Target, a phage tail assembly chaperone-like domain-containing protein from Desulfovibrionaceae: MFRYHDGHFKTTPPAVVTFRGYTRRFGDLNRTEWDEAGYNEAFPITRKPYTTYQTRWVKGEDLIYREEILATTTDEEAQSADKAVLTRKKRDRLLAQSDWTQLVDSCLDTEAMVLWQSYRQALRDIPQQEGFPSFIEWPEQPETE

Starting minibinder, 63 residues: QSYYFTITATPGANPDEEPIITATEYVEVDDDDEDDEEAYLLALLKNYEEYADALNEALKKLQ

Structure prediction before any mutation:
């Protein structure tokens, strides 16, 4: 990412730049020459989702702009709520994918029927797990897939 | 996969300070990546183009 002379940011540098009165290829210049022309490399921080970062852009002695982290705050409630939604979607998909085992003509024997019923009940009980939604123990699917 | 930024820029406390950037990245909830939550989160941390666009828009509002 590059910071342009007008203070805006782009992922790509210009193809050409005016340097000391001449049109030059940007890639033919070095970092000191980029800086004189009003262009700097810029590296944003790596961010985690649901985390608010307060930052400030700082020009280093190496002529590179980097974000300085001033504060961080994680919205754990929003993160937990979204994970609960994702978990319920996965559960519902696994229940739908196993609905065939509940049909009268599924051709499952009694032992297989009990295993699939137990699996499906464990899926329904996921929201009652003590670790929900942060830690989920997914039941193992019976082997007749 | 989809994500977005909420981003604002506020003036520095001193006249010579750069603006303070307050940014939060959110991820649109999707069930395609069911088993690797860590890889999912890491893939979303490196979108320079969308961050650059959001940052420039926030800086324009400060001007």
């Amino acid at each position: 990412m590059f910071r342009y002379h007008d203070g805006h940011f782009k992922t790509t540098p210009p193809a050409v730049v005016t340097f000391r009165g001449y049109t030059r290829r940007f890639g033919d210049l070095n970092r000191t020459e980029w800086d004189e022309a009003g262009y700097n490399e810029a590296f944003p921080i790596t961010r985690k989702p649901y985390t608010t970062y307060q930052t400030r852009w700082v020009k280093g002695e190496d002529l590179i702009y980097r974000e300085e982290i001033l504060a961080t705050t994680t919205d754990e409630e929003a993160q937990s709520a979204d994970k609960a939604v994702l978990t319920r979607k996965k559960r519902d998909r696994l229940l739908a994918q196993s609905d065939w085992t509940q049909l009268v003509d599924s051709c499952l024997d009694t032992e297989a029927m009990v295993l699939w019923q137990s699996y499906r009940q464990a899926l329904r009980d996921i929201p009652q797990q003590e670790g929900f939604p942060s830690f989920i123990e997914w039941p193992e699917q019976p082997e007749t897939e | 996969q989809s994500y977005y930024f909420t981003i604002t820029a506020t003036p520095g406390a001193n006249p010579d300070e750069e603006p303070i950037i307050t940014a939060t990245e959110y991820v649109e909830v999707d069930d395609d990546d069911e088993d690797d939550e860590e890889a999912y989160l890491l893939a979303l941390l490196k979108n320079y183009e969308e961050y650059a666009d959001a940052l420039n828009e926030a800086l324009k509002k400060l001007q």

The site has two main parts. The binder's second strand pairs with a target strand, through backbone hydrogen bonds from I21, A23 and E25 to target T55, Y53 and Y50. The binder's helix covers a neighboring patch, where Y51 meets target P44, R47 and E67, L55 lies against target F9 and W57, and N56 hydrogen-bonds to the backbone of target F9.

All structures and outcomes here are computed predictions, not experimental measurements. Mutations are always in the binder, and each design is made from and compared with the parent, the best design so far.

Is D31A/E34G/N56H predicted to improve binding to the target?

Prediction: No, it is a large regression, and the binder cannot be placed reliably. In the parent, N56 bonds to the backbone of target F9, E34 rests on target K90, and D31 grazes target K89 and R93. Histidine may fit poorly, or the loss of two acids near this basic patch may matter.

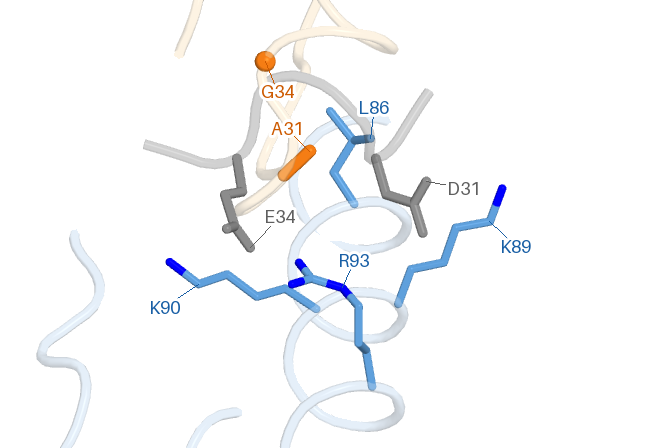
E34G and D31A laid onto the parent's pose near target K89, K90 and R93, with old side chains gray, new ones orange and target residues blue. Here and below, any dashes link polar atoms that lie close in one sampled model; some don't hold up in repeat predictions, and the text doesn't count them.

Does E17D/E25L lose predicted affinity for the target?

Prediction: No, it gains, and becomes the parent. L25 keeps the backbone bond to target Y50 and adds packing against target R47 and P49, while binder V27 gains a backbone bond to target Y50. D17 gives up only a marginal contact with target R56. Leucine plausibly suits the proline ring and the arginine's aliphatic stem, though neither mutation is tested alone.

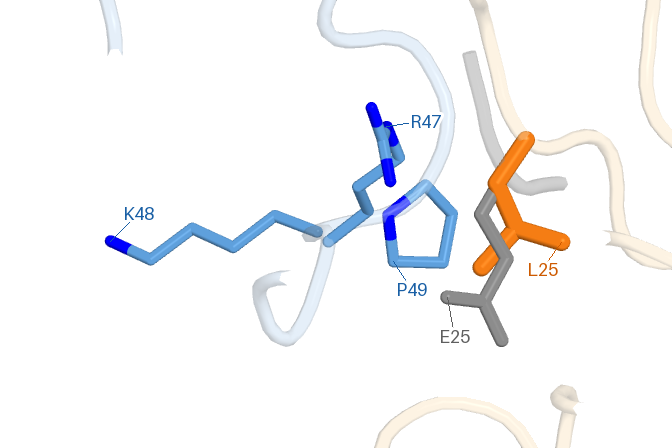
E25L beside target R47, K48 and P49.

What does D31N/E34M/L44I do to modelled binding?

Prediction: It leaves binding about unchanged, and the parent stays. Position 31 trades a faint contact with target K89 for one with L86, M34 loses a faint one with target R93, and I44 still grazes target R47. All three positions appear peripheral.

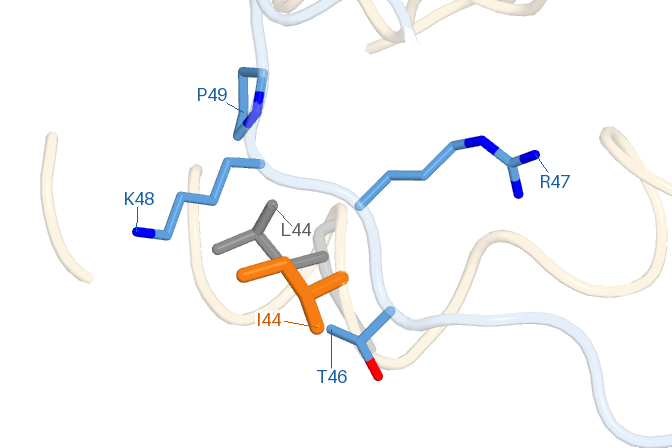
L44I near target T46 and R47.

Is the predicted effect of T22A/E34A/L44Q on affinity enhancing, neutral or detrimental?

Prediction: Strongly detrimental, with no dependable model of the complex. The parent's T22 packs against target Q54, whereas E34 and L44 hardly reach the target. Alanine may weaken both that packing and the strand, since threonine favors extended structure, but the other mutations could contribute.

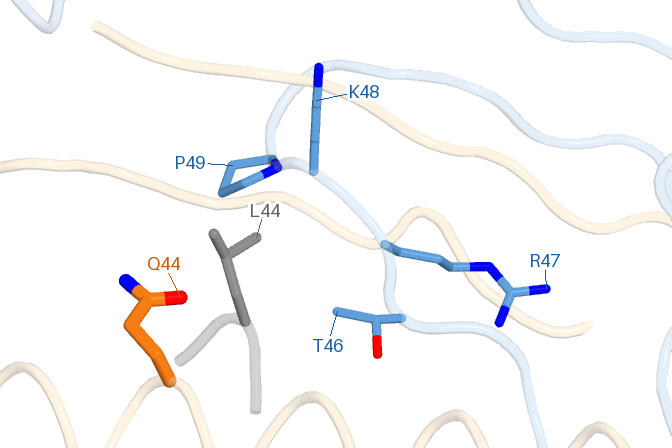
L44Q laid onto the parent's pose near target T46 and R47.

What does L44Y/E49P do to the binder's computed affinity?

Prediction: It lowers it sharply, and the binding mode becomes uncertain. The parent's E49 sits within the helix, against target T11. Proline lacks the amide hydrogen a helix needs and may distort it just ahead of binder Y51. The bulk of Y44 is another possible cause.

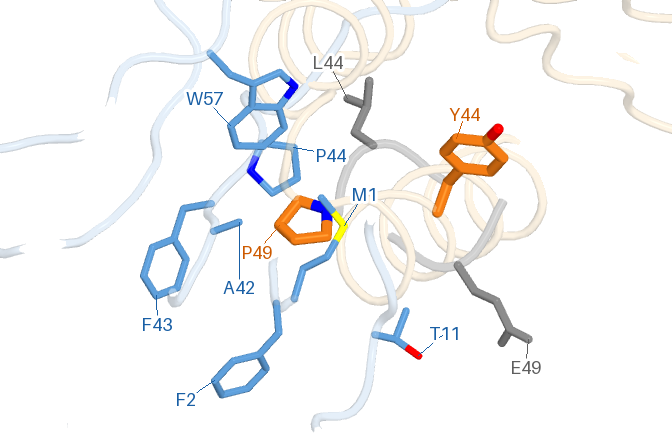
L44Y/E49P laid onto the parent's pose, with target M1, T11 and P44.

Does L55F/N56K represent an improvement in predicted binding?

Prediction: No, a large regression, with no trustworthy placement. The parent's L55 fits against target F9 and W57, and N56 bonds to the backbone of target F9. Larger side chains may crowd this patch, and lysine cannot reproduce the geometry of a short amide.

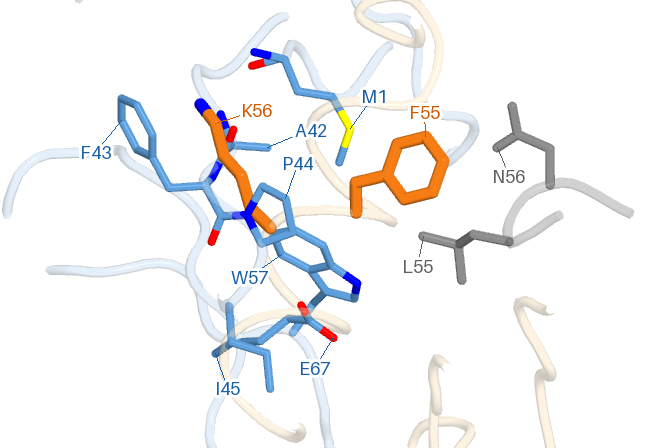
L55F/N56K laid onto the parent's pose, with target M1, P44 and W57.

Is D32E/L44A expected to lose affinity?

Prediction: No, affinity is about preserved, and the parent is kept. E32 loses the packing that D32 makes with target K89, and A44 only brushes target T46. Neither that loop contact nor a large side chain at 44 seems necessary.

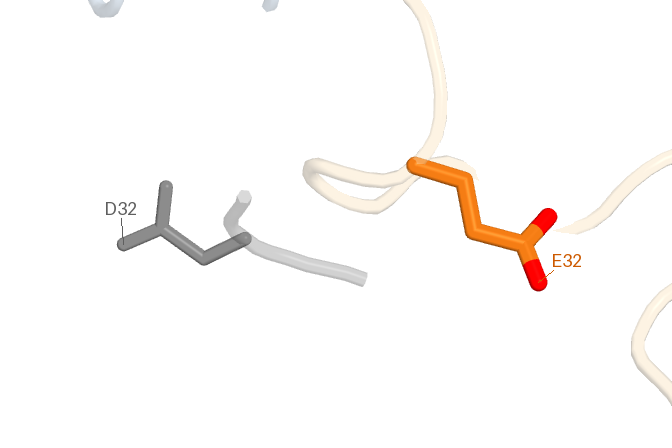
D32E, with the parent laid onto the new pose.

Explain what P19E/T24N/E34D does to modelled binding.

Prediction: It impairs binding severely, leaving the complex poorly defined. The parent's P19 and E34 are marginal, but T24 packs against target Y50 and T52 and hydrogen-bonds to the latter. Asparagine is a poorer strand former than threonine, which makes T24N a reasonable suspect, though losing the proline could also loosen the preceding loop.

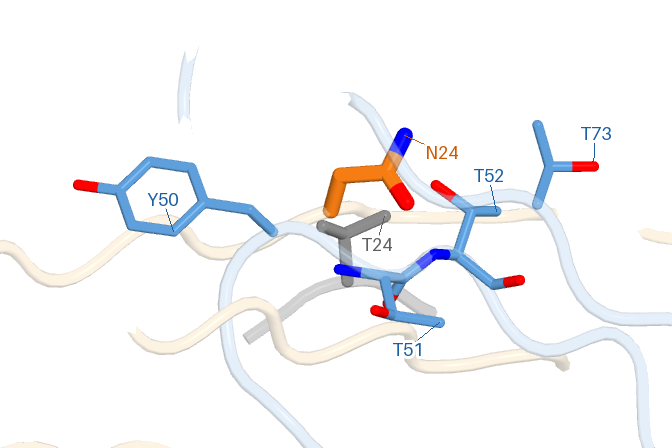
T24N laid onto the parent's pose beside target Y50, T51 and T52.

Classify the predicted effect of T24I/Y26Q/D30E on affinity: enhancing, neutral or detrimental?

Prediction: Strongly detrimental, and no reliable pose emerges. Isoleucine keeps the branching of T24 but has no hydroxyl to offer target T52. Y26Q removes an aromatic partner of target Y50, and D30E alters a residue with a backbone bond to target K89. Their shares cannot be separated.

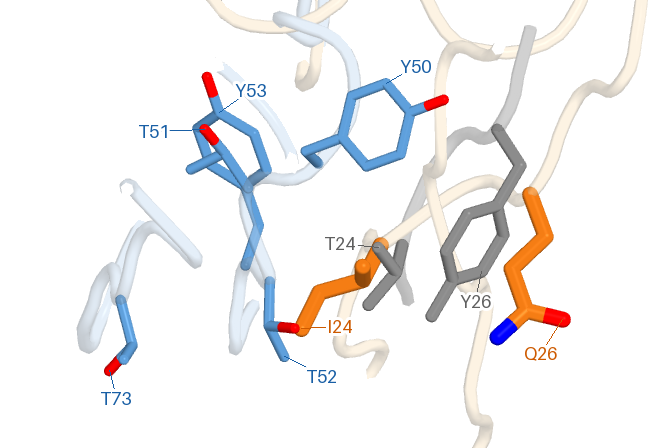
T24I and Y26Q laid onto the parent's pose near target Y50 and T52.

What does V27Q/Y48E/N56S do to predicted affinity?

Prediction: It raises it, and this design becomes the parent. Q27 keeps the backbone bond to target Y50 and shifts its packing from target P49 to Y50. S56 preserves the bond to the backbone of target F9, so a small polar residue appears sufficient. E48 only skims target P44, where tyrosine packs. Binder A52 gains target K10, while binder Y40 loses target P49. The credit belongs to the combination.

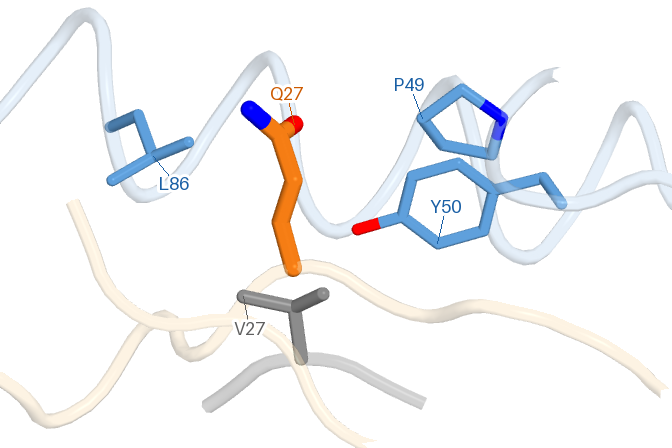
V27Q with target P49, Y50 and L86.

Does E18L/P19L/E34L improve computed binding?

Prediction: No, it is a large regression. L18 still packs against target R56, L19 stays marginal, and L34 has no steady contact. Elsewhere, binder V29 loses its backbone bond to target K89, and binder A52 leaves target K10. The local contacts explain little, though losing an acid beside target R56 and a rigid proline may matter.

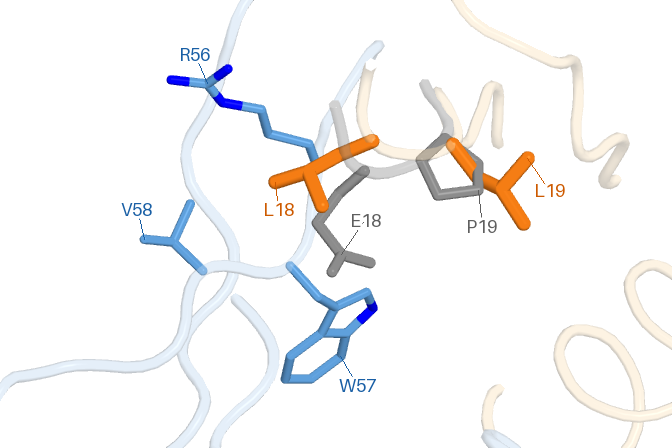
E18L and P19L near target R56, W57 and V58.

Does E18I/Q27T/L55Q lose predicted affinity?

Prediction: Yes, affinity is lost. I18 loosens the contact with target R56, and T27 packs against target P49 in place of Y50. Q55 still meets target F9 and W57 and even hydrogen-bonds to the tryptophan. That bond may not repay the cost of burying an amide between aromatic rings.

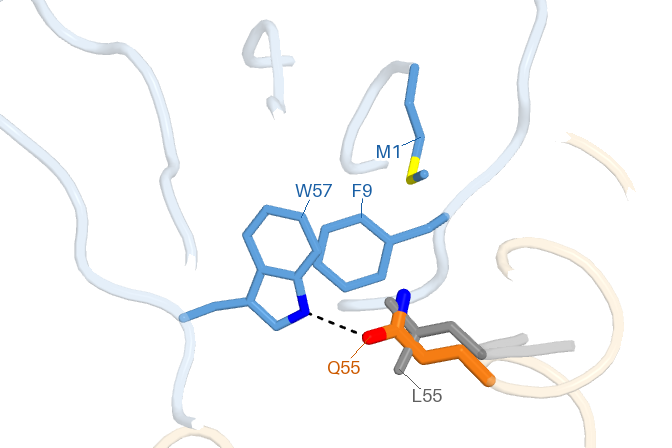
L55Q with target M1, F9 and W57.

What does L25Q/Y51Q do to modelled binding?

Prediction: It impairs binding greatly. The parent's Y51 packs against target M1, P44, R47 and E67 and hydrogen-bonds to the last two, whereas Q51 merely grazes that arginine. Q25 keeps its backbone pairing but loses target P49, and binder T24 loses target Y50. Glutamine apparently lacks the reach and nonpolar surface needed, and a new bond from binder Y26 to target D75 does not compensate.

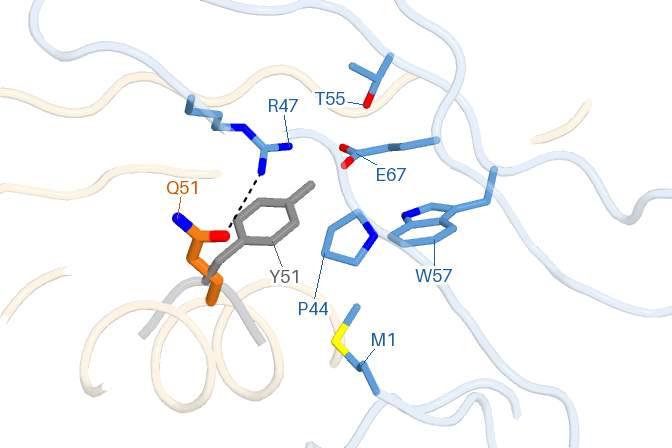
Y51Q among target M1, P44, R47 and E67.

Is F5I/I21V predicted to be enhancing, neutral or detrimental for affinity?

Prediction: Neutral, so the parent stays. Position 5 brushes target R47 either way. Position 21 pairs with target T55 through its backbone, which valine, another branched strand former, does too.

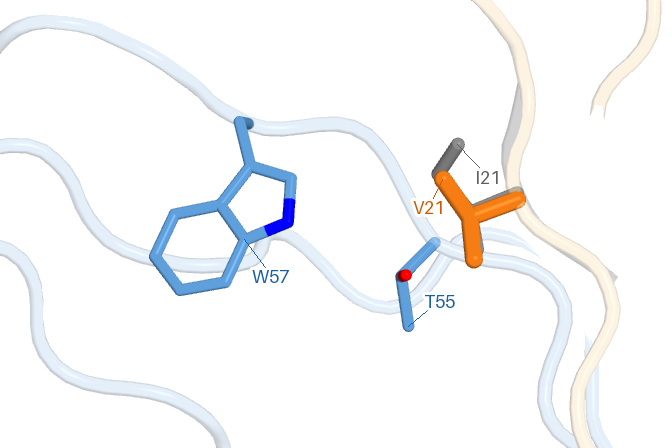
I21V near target T55 and W57.

What does T24I/Y51R do to computed affinity?

Prediction: It lowers it greatly. I24 retains packing with target Y50, T51 and T52 but loses the hydrogen bond. R51 keeps none of the tyrosine's contacts, perhaps because target R47 repels it. Binder V29 loses its bond to target K89 and binder A52 leaves target F9, although binder Y26 gains a bond to target D75. Either mutation could be costly.

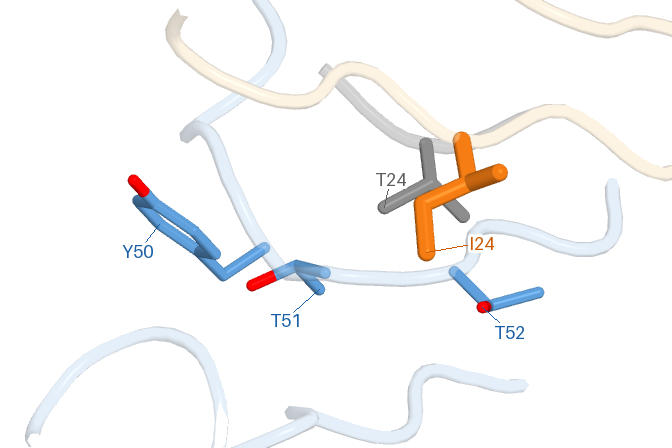
T24I beside target Y50, T51 and T52.

Is V29Y/E48Y expected to improve binding?

Prediction: No, it is a regression. The restored Y48 packs against target M1 and P44 and bonds to the backbone of target A42. However, Y29 keeps only target L86, losing valine's packing with target D82 and backbone bond to target K89, and binder Q27 stops packing against target Y50. Losses around the loop may outweigh gains on the helix.

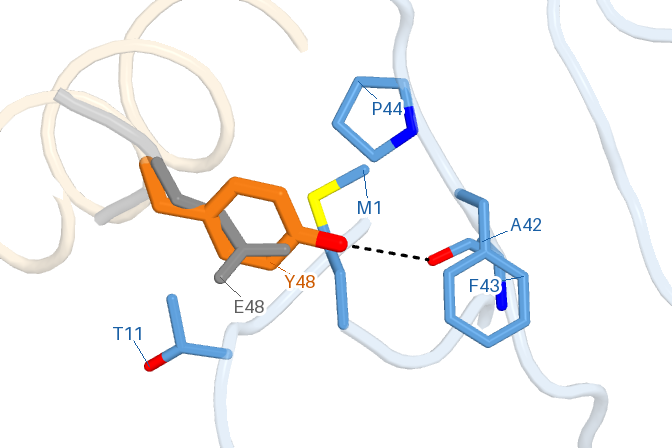
E48Y with target M1, A42 and P44.

Does F5L/N47I/K61A lose modelled affinity?

Prediction: No, it gains, and becomes the parent. None of the new residues touches the target steadily, and of the old ones only F5 grazes target R47, so contacts do not explain the result. An effect on the binder's own fold is possible.

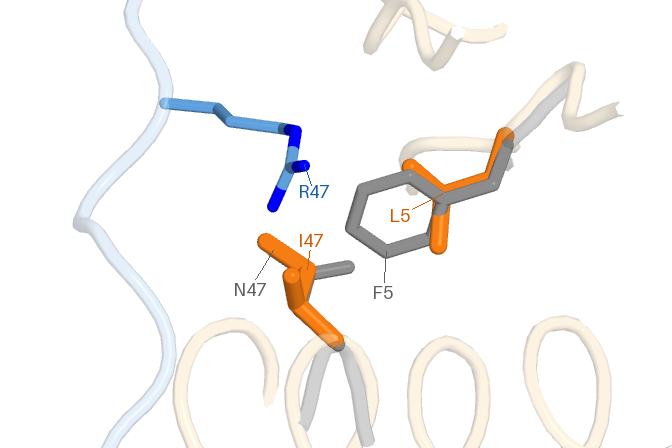
F5L and N47I, with target R47.

Explain what E18R/Q27N/S56M does to predicted binding.

Prediction: It impairs binding severely. M56 loses the bond to the backbone of target F9, and N27 loses the backbone bond to target Y50. Binder Y51 no longer bonds to target R47, and binder A52 leaves target F9 and K10, suggesting that methionine may displace the helix. A new bond from R18 to the backbone of target W57 does not offset this.

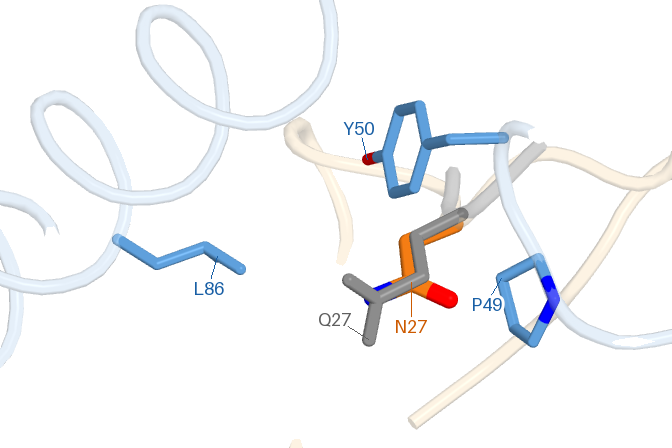
Q27N with target P49, Y50 and L86.

What does I20R/Y26E do to expected affinity?

Prediction: It lowers it sharply, and the binder's position becomes uncertain. The parent's I20 lies against target L70, and its Y26 against target Y50. Charged replacements probably weaken nonpolar packing at both ends of the paired strand.

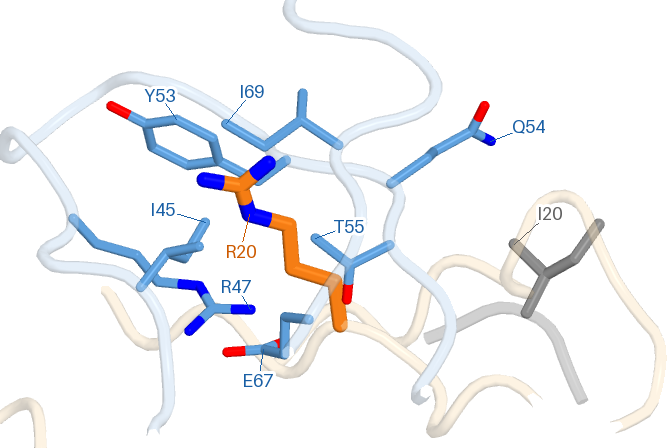
I20R laid onto the parent's pose, with target Y53, Q54, T55 and I69.

The best design carries F5L/E17D/E25L/V27Q/N47I/Y48E/N56S/K61A and is predicted to bind far better than the start, with a confidently modelled interface.

Its sequence: QSYYLTITATPGANPDDEPIITATLYQEVDDDDEDDEEAYLLALLKIEEEYADALSEALKALQ

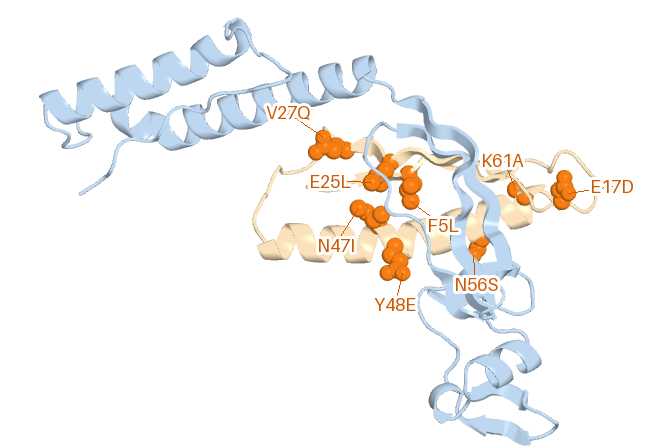
The final complex, with the target pale blue, the binder pale orange and side chains that differ from the start as orange spheres.

The predictions favor a binder strand whose positions 21, 23 and 25 pair with target T55, Y53 and Y50. Along it they favor nonpolar I20 against target L70, threonines at 22 and 24 facing target Q54 and T52, leucine at 25 on target P49, and Y26 and Q27 on target Y50. A compact V29 then meets target D82, L86 and K89.

On the helix, they favor tyrosine at 51 to reach target R47 and E67, leucine at 55 against target F9 and W57, and serine or asparagine at 56 to bond with the backbone of target F9. Binder positions 31, 32, 34 and 44 tolerate some substitutions.

They disfavor proline within the helix, bulky residues at 29 or 56, replacement of T24 or Y51, and charges at 20 and 26. Because these mutations come in groups, each preference is an inference, and an added hydrogen bond is no guarantee of a better design.